# Nanobody recognition of a glycosyltransferase family 28 C-terminal domain

The target is a glycosyl transferase family 28 C-terminal domain-containing protein from Candidatus Woesearchaeota archaeon.

Target sequence: MKIKLNSKNKVKTEKEKTIFVTVGNGKFDQLMIKIDELIERKVITNRVIAQIGLGEYKPKHFQFFTFQDSLEDHYKKADLVISHGGPGTVFEVLRLKRKLIALPNRDRTDPRHQVEYLQAISQESAALLYCNSVEELGQKLIEAKQFKFKSYCQPSCTIHQEIIKFLEK

Starting nanobody, numbered sequentially along the chain: QVQLQESGGGLVQPGGSLRLSCAASGSTSGILMTGWYRQVPGKERELVATIMRLGSTSFADSARGRFTISRGNAKNTVYLQMNNLKPEDTAVYYCWSLTVRGGMRITWGQGTQVTVSS

Modelled complex:
């Protein structure tokens, strides 16, 4: 849907806080179900857009899509990103200096890598908030309002992108 | 804050073995993962192996089954054991680390040459 600039864009520039949710090329239906619940309970009042990947659950209260060629515009527009723990997504969001809550997707064959590095990044660098499960998401959203996210220091070369590709296998 | 020093490269015949070492110094308690990549002039670099802080490992397909990666008793040295070397393994091998304490940074060393030739 494209908004027109008739009288609607007129008077007031919305300072709308936007949450972008992404699960990469997999699925994470429990996350989408939880976000619907949090919107119903008014814990989330932000505008929410989600990339649901191969997900089968259809969100009831927020916009969603399955895949796009690039998510960069969504990251740049978001005030907060909620993502699965895939390193490609995590490091791209951090490279764009977006606030991030990241959850391990335990449907992966080996989720231990996601848990290990997400916890270390959260605890030791404060570059993201680690959320252990969808049940904690409401509390993590509250924490994110006060959390002092630190900047990710990107190296001058592309080696970290290669590391991301390597770890996603 | 973290410095990496590679060693163990050299000239070896096909079928031979080499063991590369990566010694880390400085603020090493923040290292989350350490690994190796290699560079052949004129080609894209290739990640070879990685080892996580808690010991899990990953390998490129070209290295799987021939190479192993391990951490020394003191935990500040990471080894790449390369067996059954082939001419295609000729490259400069670089150790790298990802540290997370105080911000995320990647550090790499200056490299060590491995040459496999008859």
């Amino acid at each position: 849907m494209k908004i027109k600039l008739n009288s609607k864009n007129k008077v007031k520039t919305e300072k709308e806080k936007t949450i972008f949710v992404t699960v990469g090329n997999g699925k994470f239906d429990q996350l989408m179900i939880k976000i619907d619940e949090l919107i119903e309970r008014k814990v989330i009042t932000n505008r929410v857009i989600a990339q649901i990947g191969l997900g089968e659950y259809k969100p009831k209260h927020f916009q969603f899509f399955t895949f796009q060629d690039s998510l960069e515009d969504h990251y740049k527009k978001a005030d907060l990103v909620i993502s699965h723990g895939g390193p490609g997504t995590v490091f791209e969001v951090l490279r764009l200096k977006r606030k991030l809550i990241a959850l391990p997707n335990r449907d992966r064959t080996d989720p231990r890598h996601q848990v290990e590095y997400l916890q270390a990044i959260s605890q030791e660098s404060a570059a993201l908030l680690y959320c252990n499960s969808v049940e904690e998401l409401g509390q993590k959203l509250i924490e994110a309002k006060q959390f002092k996210f630190k900047s990710y220091c990107q190296p001058s070369c592309t080696i970290h992108q290669e590391i991301i590709k390597f770890l996603e296998k | 804050q973290v410095q990496l020093q590679e060693s163990g490269g050299g000239l070896v015949q096909p079928g031979g073995s080499l063991r590369l070492s990566c010694a880390a110094s400085g603020s090493t308690s923040g290292i989350l993962m350490t690994g190796w990549y290699r560079q052949v002039p004129g080609k894209e670099r290739e990640l070879v192996a990685t080892i996580m802080r808690l010991g899990s490992t990953s390998f490129a397909d070209s290295a799987r089954g021939r190479f192993t990666i391990s951490r020394g008793n003191a935990k500040n040295t990471v080894y790449l054991q390369m067996n059954n070397l082939k001419p295609e393994d000729t490259a400069v091998y670089y150790c790298w680390s990802l540290t997370v304490r105080g911000g995320m940074r990647i550090t790499w060393g200056q490299g060590t040459q491995v040459t496999v030739s008859s």

The structures are computed models, and every effect on binding described here is likewise a calculated estimate, not a laboratory measurement.

## V to Q at position 100

Our model suggests that V to Q at position 100 hinders recognition of the target, so the baseline is kept. V100, in CDR3, packs against the target's A120 and E124. Q100 has no reliably modelled position. Glutamine is polar where valine is hydrophobic, and a poorer match to A120 may explain the loss.

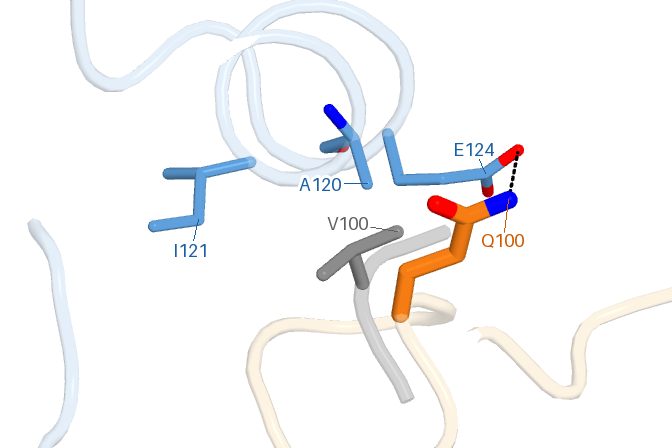
V to Q at position 100, with the old side chain in gray, the new one in orange and the target's A120, I121 and E124 in blue. The close-ups each come from a single predicted structure, whose polar contacts are dashed; the description keeps to bonds found in a majority of the models.

## M to Y at position 104 and R to L at position 105

With the starting design still as the baseline, M to Y at position 104 together with R to L at position 105 is predicted to lower affinity for the target. The pair is set aside. In CDR3, M104 packs on the target's F91, I121 and Y152, while its neighbor R105 packs on C153. Neither replacement is placed with confidence. Tyrosine brings a polar hydroxyl to a largely hydrophobic site, a possible cause, but the two mutations cannot be separated.

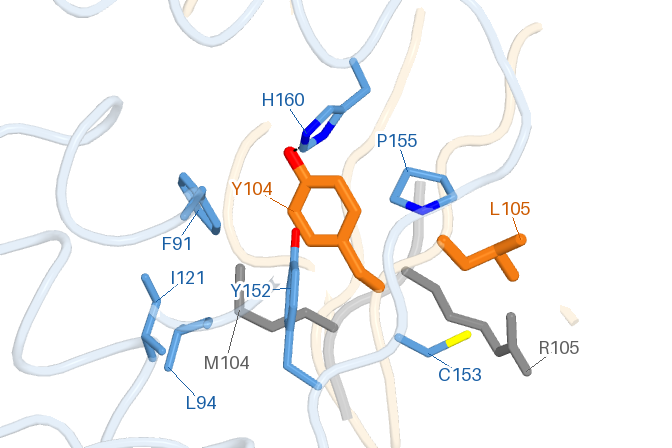
M to Y at position 104 and R to L at position 105, near the target's F91, I121, Y152 and C153.

## M to F at position 104

Predicted binding strength for the variant with M to F at position 104 seems about level with the baseline, which stays unchanged. F104 keeps the contacts M104 makes with the target's F91, I121 and Y152, and adds H160. Elsewhere, the binder's L47 gains packing on I159, but G102 loses a backbone-to-backbone hydrogen bond with E124. Phenylalanine is also large and hydrophobic, which probably explains why the exchange is tolerated.

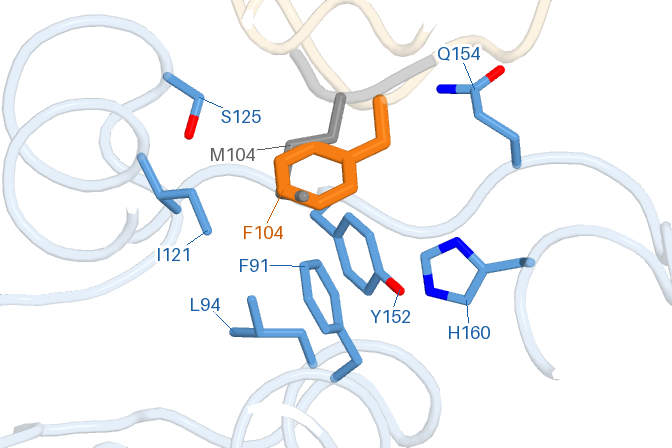
M to F at position 104, beside the target's F91, I121, Y152 and H160.

## R to L at position 53 and S to T at position 58

In comparison to the baseline, the binder carrying R to L at position 53 and S to T at position 58 shows a predicted loss of affinity for the target. It is not carried forward. Both positions lie in CDR2. R53 forms a salt bridge with the target's E124, whereas S58 only grazes H113 and F166. The new side chains have no dependable placement. Leucine has no charge with which to pair with E124, a likely part of the cost, though the serine change may contribute too.

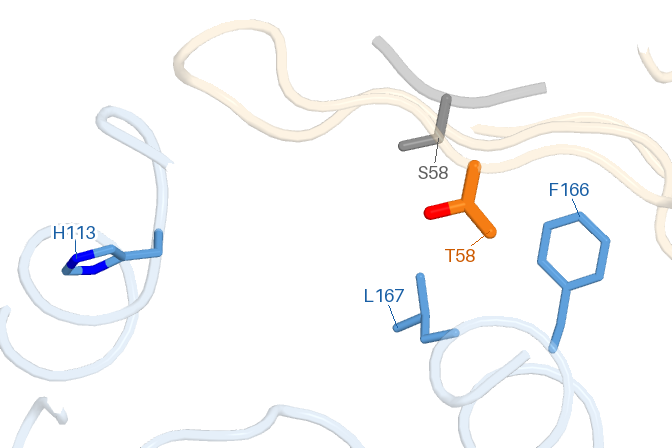
S to T at position 58, near the target's H113, F166 and L167.

## S to K at position 58 and I to P at position 106

Predicted affinity after S to K at position 58 and I to P at position 106 stands above that of the baseline, and this double mutant becomes the new baseline. In CDR2, S58 has only slight contact with the target. K58 packs on H113, F166, L167 and K169 and hydrogen-bonds to the backbone of K169, despite lying near the like-charged R108. In CDR3, I106 packs on P155, I159, H160 and I163, but P106 keeps only I163.

The whole pose shifts. S56 now packs on the target's R112 and makes both backbone and side-chain hydrogen bonds to E116. In exchange, Y37 loses I159, M104 loses I121, and G102 loses its backbone hydrogen bond with E124. The longer lysine's added reach is a plausible source of the gain, but the mutations arrive together and neither can be credited alone.

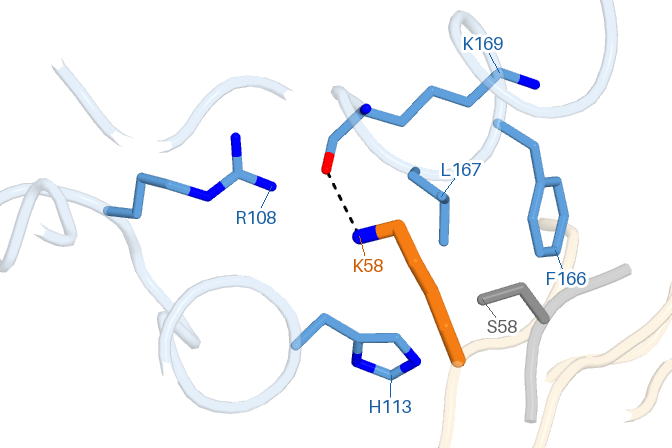
S to K at position 58, with the target's R108, H113, F166, L167 and K169.

## L to D at position 32

Our model suggests that L to D at position 32 severely hinders recognition of the target, so the baseline stands. L32, in CDR1, packs on the target's Y117 and A120. D32 has no trustworthy modelled position. Replacing a hydrophobic side chain with a negatively charged one probably sacrifices that packing, and the target's acidic E116 and E124 are nearby.

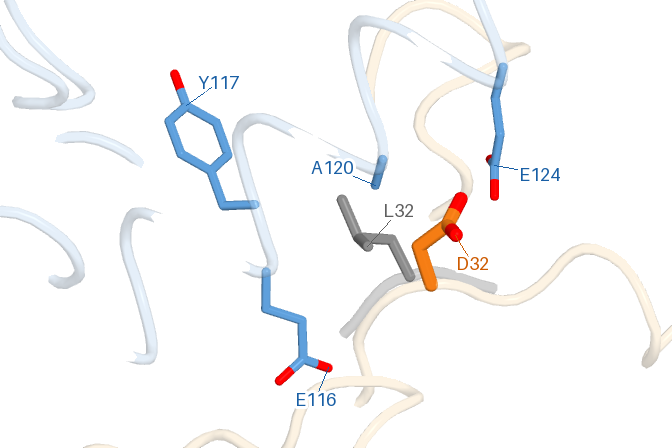
L to D at position 32, near the target's E116, Y117, A120 and E124.

## L to Q at position 32, S to L at position 56 and R to H at position 101

Against the baseline, the combination of L to Q at position 32, S to L at position 56 and R to H at position 101 is predicted to lower affinity for the target by a wide margin. It is dropped. L32 supplies hydrophobic packing on the target's Y117 and A120, and S56 in CDR2 packs on R112 and hydrogen-bonds to E116. R101, in CDR3, has no steady contact. None of the three new side chains is confidently placed. Leucine cannot replace serine's side-chain hydrogen bond, one possible cost among three changes.

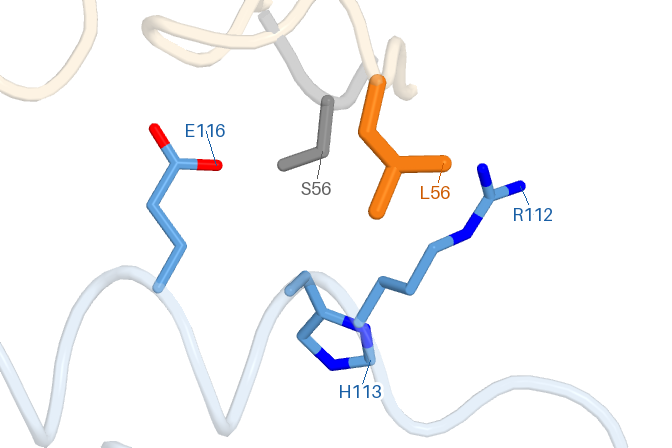
S to L at position 56, facing the target's R112, H113 and E116.

## S to T at position 56

Predicted binding strength for the variant with S to T at position 56 seems higher than for the baseline, and it becomes the new baseline. T56 retains the packing on the target's R112 and both hydrogen bonds to E116, one through its backbone and one through its side chain. It also packs on H113. Threonine keeps serine's hydroxyl and adds a methyl group, a small hydrophobic extension that likely accounts for the improvement.

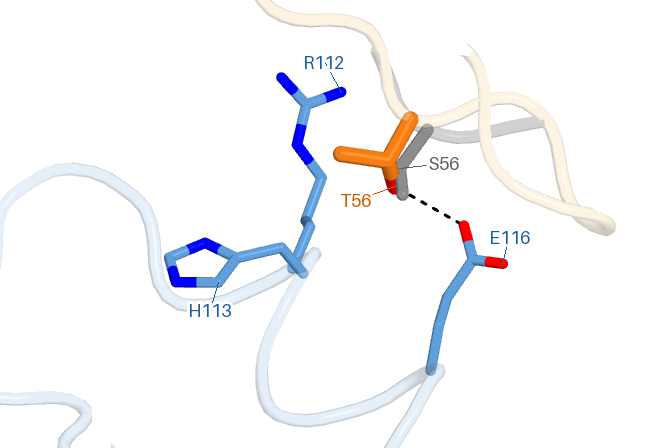
S to T at position 56, with the target's R112, H113 and E116.

## G to N at position 55, R to V at position 101 and G to R at position 103

In comparison to the baseline, the binder carrying G to N at position 55, R to V at position 101 and G to R at position 103 shows a large predicted loss of affinity for the target. The baseline is retained. Position 55 in CDR2 stays at the edge of the target's E116, and position 101 in CDR3 stays at the edge of E124. R103, also in CDR3, gains packing on C153.

Y37 and W96 gain contact with I159, and P106 with P155. However, T56 loses R112, while V100 loses I121 and its backbone hydrogen bond to Y152. The much larger arginine may disturb its surroundings, but the combination hides each mutation's share.

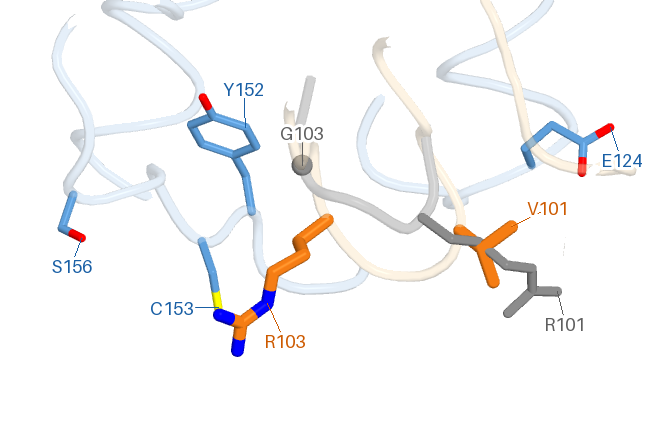
G to R at position 103 and R to V at position 101, near the target's E124, Y152 and C153.

## L to D at position 32, V to I at position 100 and P to I at position 106

Predicted affinity after L to D at position 32, V to I at position 100 and P to I at position 106 stands above that of the baseline. All three mutations are carried forward in a new baseline. D32 replaces packing on the target's Y117 and A120 with an unfavorable nearness to the like-charged E124. I100 keeps A120, I121 and E124 and gains Y117, but loses V100's packing on Y152 and its backbone hydrogen bond there. I106 exchanges P106's contact with I163 for C157, I159 and H160.

M33 also gains Y117, and Y37 and W96 gain I159. Against this, M52 loses H113, R53 its salt bridge with E124, and L54 its backbone hydrogen bond to E116. The two isoleucines offer more hydrophobic surface, a plausible reason for the gain. Aspartate fared badly alone, yet is tolerated in this combination; its own effect here is unresolved.

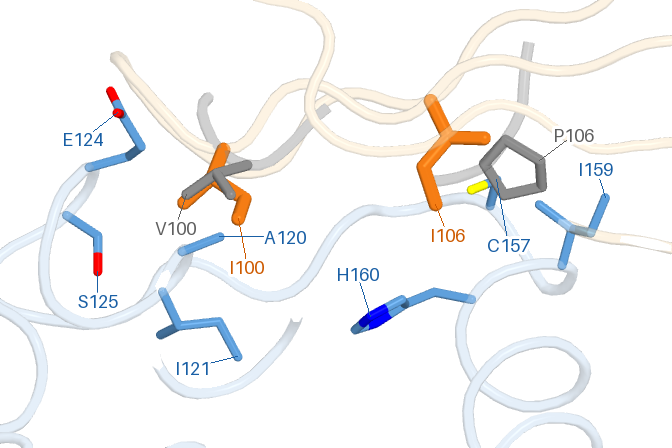
V to I at position 100 and P to I at position 106, with the target's A120, I121, E124, C157, I159 and H160.

## L to F at position 54, T to F at position 56 and F to M at position 59

Our model suggests that L to F at position 54, T to F at position 56 and F to M at position 59 together greatly hinder recognition of the target. The baseline remains in place. All three lie in CDR2. L54 and F59 touch the target only lightly, at E116 and F166, whereas T56 packs on R112, H113 and E116 and hydrogen-bonds to E116. The variant has no reliable pose. Phenylalanine cannot supply threonine's side-chain hydrogen bond, which may contribute to the loss.

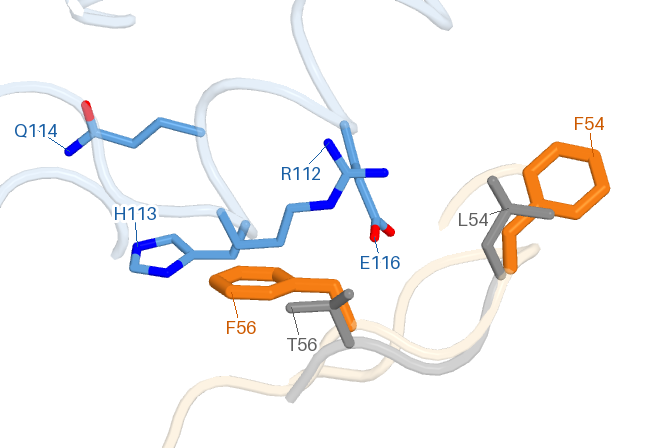
T to F at position 56 and L to F at position 54, laid onto the earlier design's pose beside the target's R112, H113 and E116.

## G to D at position 102

Against the baseline, G to D at position 102 is predicted to lower affinity for the target sharply, and it is not kept. Neither G102 nor D102, in CDR3, has a steady target contact. K58 gains packing on the target's L167 and K169, while W108 loses C157. These modest changes do not explain so large a predicted loss.

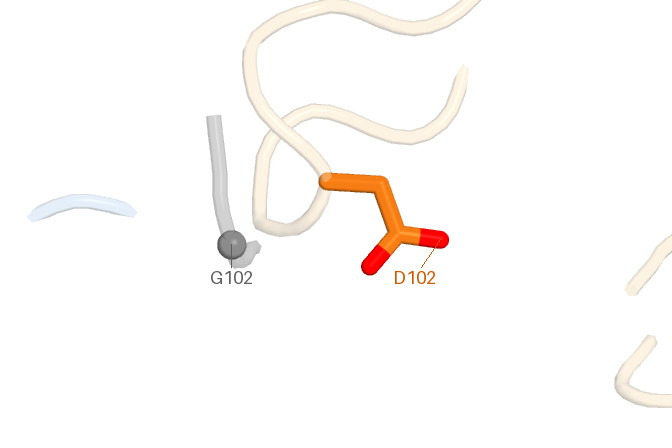
G to D at position 102, where no target residue is close enough to be drawn.

## I to M at position 100

Predicted binding strength for the variant with I to M at position 100 seems far lower than for the baseline, so isoleucine stays. M100 still packs on the target's Y117, A120 and I121, but no longer on E124. Nearby, L98 loses Y117. K58 exchanges H113 for L167 and K169, and M52 gains H113. Methionine is also hydrophobic, so polarity is not the issue; its different shape may fit less well, though the contacts only partly account for the size of the drop.

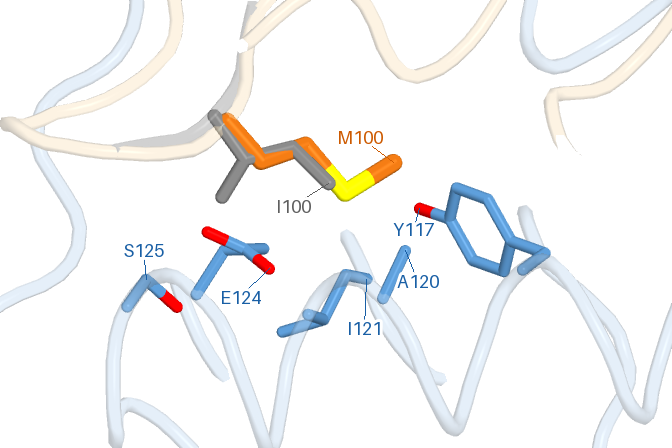
I to M at position 100, near the target's Y117, A120, I121 and E124.

## M to I at position 33 and L to Y at position 98

In comparison to the baseline, the binder carrying M to I at position 33 and L to Y at position 98 shows a large predicted loss of affinity for the target. The pair is rejected. M33 in CDR1 and L98 in CDR3 both pack on the target's Y117. I33 merely skims L167, while Y98 turns to P155 and H160, with a hydrogen bond to H160.

L47 gains I159, K58 trades H113 for L167, and L54 gains a backbone hydrogen bond to E116. D32 moves away from E124, but I100 loses its packing there. Losing two hydrophobic contacts with Y117 may outweigh the gains, although the pair does not show which mutation matters more.

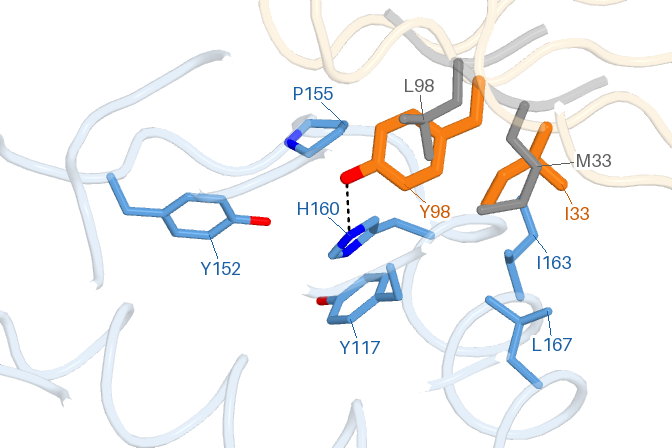
L to Y at position 98 and M to I at position 33, with the target's Y117, P155, H160 and L167.

## M to I at position 33 and I to V at position 100

Predicted affinity after M to I at position 33 and I to V at position 100 stands far below that of the baseline, which is retained. M33 packs on the target's Y117, and I100 on Y117, A120, I121 and E124. Neither new side chain has a dependable position. Both replacements remain hydrophobic but are smaller, so reduced packing is a reasonable inference; the separate contributions remain unknown.

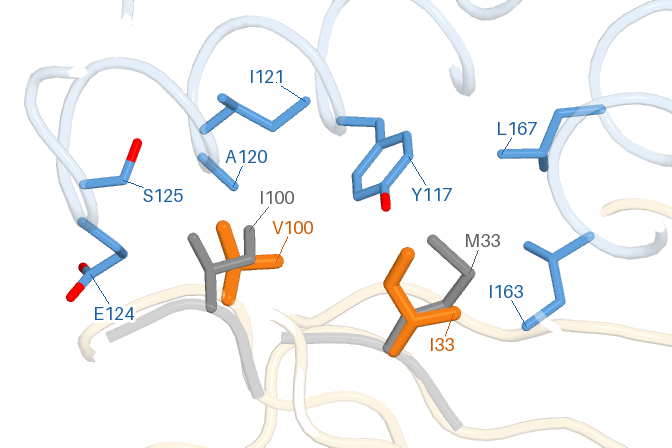
I to V at position 100 and M to I at position 33, laid onto the earlier design's pose near the target's Y117, A120, I121 and E124.

## T to I at position 56, L to V at position 98 and R to I at position 101

Our model suggests that T to I at position 56, L to V at position 98 and R to I at position 101 together strongly hinder recognition of the target. None is carried forward. T56 packs on the target's R112, H113 and E116 and hydrogen-bonds to E116. L98 packs on Y117, and R101 now forms a salt bridge with E124. The altered side chains cannot be placed confidently. Isoleucine can supply neither threonine's hydroxyl nor arginine's charge, so lost polar interactions may contribute.

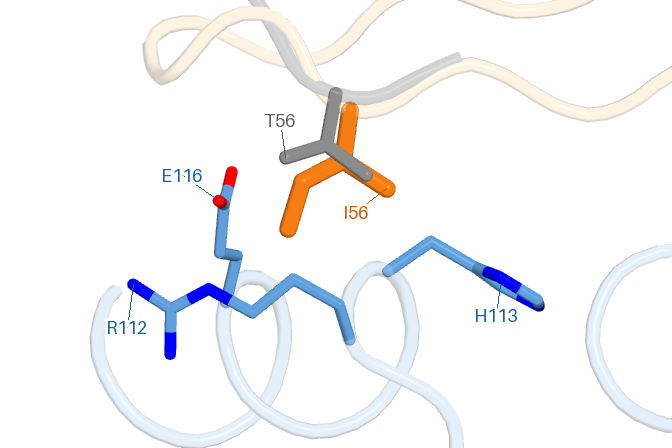
T to I at position 56, laid onto the earlier design's pose near the target's R112, H113 and E116.

## T to V at position 50 and M to R at position 52

Against the baseline, T to V at position 50 and M to R at position 52 are together predicted to lower affinity for the target greatly. The baseline is unchanged. In CDR2, T50 packs on the target's F166, and M52 on E116 and Y117. No reliable pose emerges for the variant. Arginine could in principle attract E116, but it replaces a hydrophobic partner for Y117, which may be costly. The joint change leaves the cause uncertain.

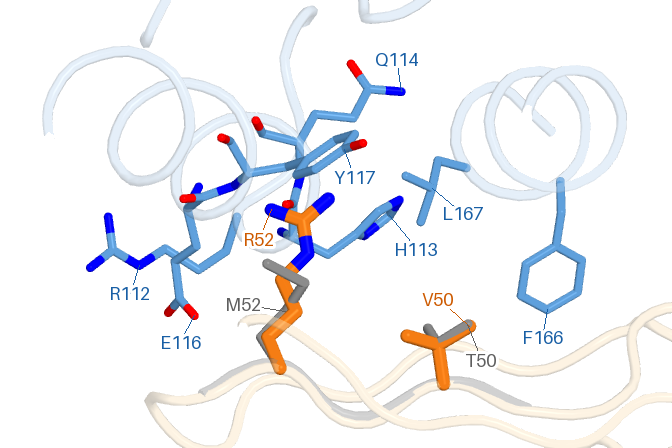
M to R at position 52 and T to V at position 50, laid onto the earlier design's pose near the target's E116, Y117 and F166.

## L to R at position 98

Predicted binding strength for the variant with L to R at position 98 seems far lower than for the baseline, and leucine is kept. L98 packs on the target's Y117, while R98 has no confident placement. Exchanging a hydrophobic side chain for a longer, charged one probably spoils this contact.

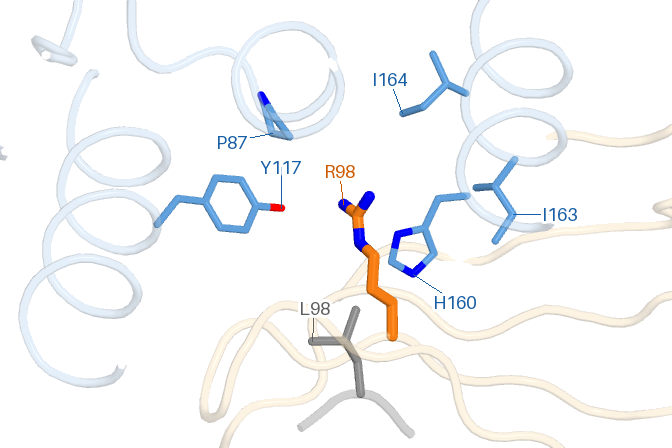
L to R at position 98, near the target's Y117, H160 and I163.

## The final design

The best design overall is the one that gained D32, I100 and I106 together. Relative to the starting nanobody it carries L to D at position 32, S to T at position 56, S to K at position 58 and V to I at position 100; position 106 is isoleucine again. Its predicted binding is far stronger than the starting design's, and its interface is modelled with confidence.

Final nanobody: QVQLQESGGGLVQPGGSLRLSCAASGSTSGIDMTGWYRQVPGKERELVATIMRLGTTKFADSARGRFTISRGNAKNTVYLQMNNLKPEDTAVYYCWSLTIRGGMRITWGQGTQVTVSS

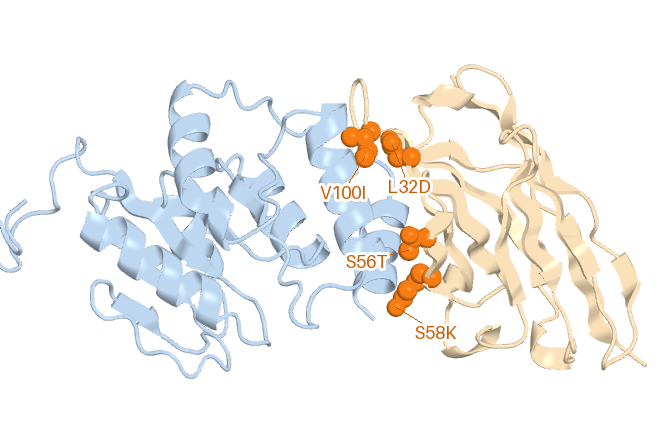
The whole final complex, with the target in pale blue, the binder in pale orange and the side chains that differ from the start as orange spheres.

## What this target wants from a binder

The predictions favor a hydrophobic CDR3 core against the target's helices. Position 100 carries much of it, facing Y117, A120, I121 and E124. Isoleucine is the preferred choice there: glutamine and methionine each lose ground alone, and valine does so alongside another mutation. Leucine at position 98 suits Y117, and arginine is a poor substitute. Position 104 wants a large hydrophobic side chain, with methionine and phenylalanine nearly equivalent. At position 106, isoleucine reaches C157, I159 and H160, but its benefit is not isolated.

In CDR2, threonine at position 56 is the clearest polar lesson, combining a hydrogen bond to E116 with packing on R112 and H113. Lysine at position 58 appears useful for reaching H113, F166 and the backbone of K169, though it was introduced with another change. Methionine at positions 33 and 52 offers hydrophobic contact with Y117, and replacing either, always in company, accompanies a large predicted loss. Arginine at position 101 can pair with the acidic E124.

The predictions advise against polar or charged replacements in the hydrophobic patch around Y117 and A120. Aspartate at position 32 is a qualified exception, harmful alone but accepted with isoleucine at positions 100 and 106. Glycine at position 102 is also best left alone, even though its contacts do not reveal why.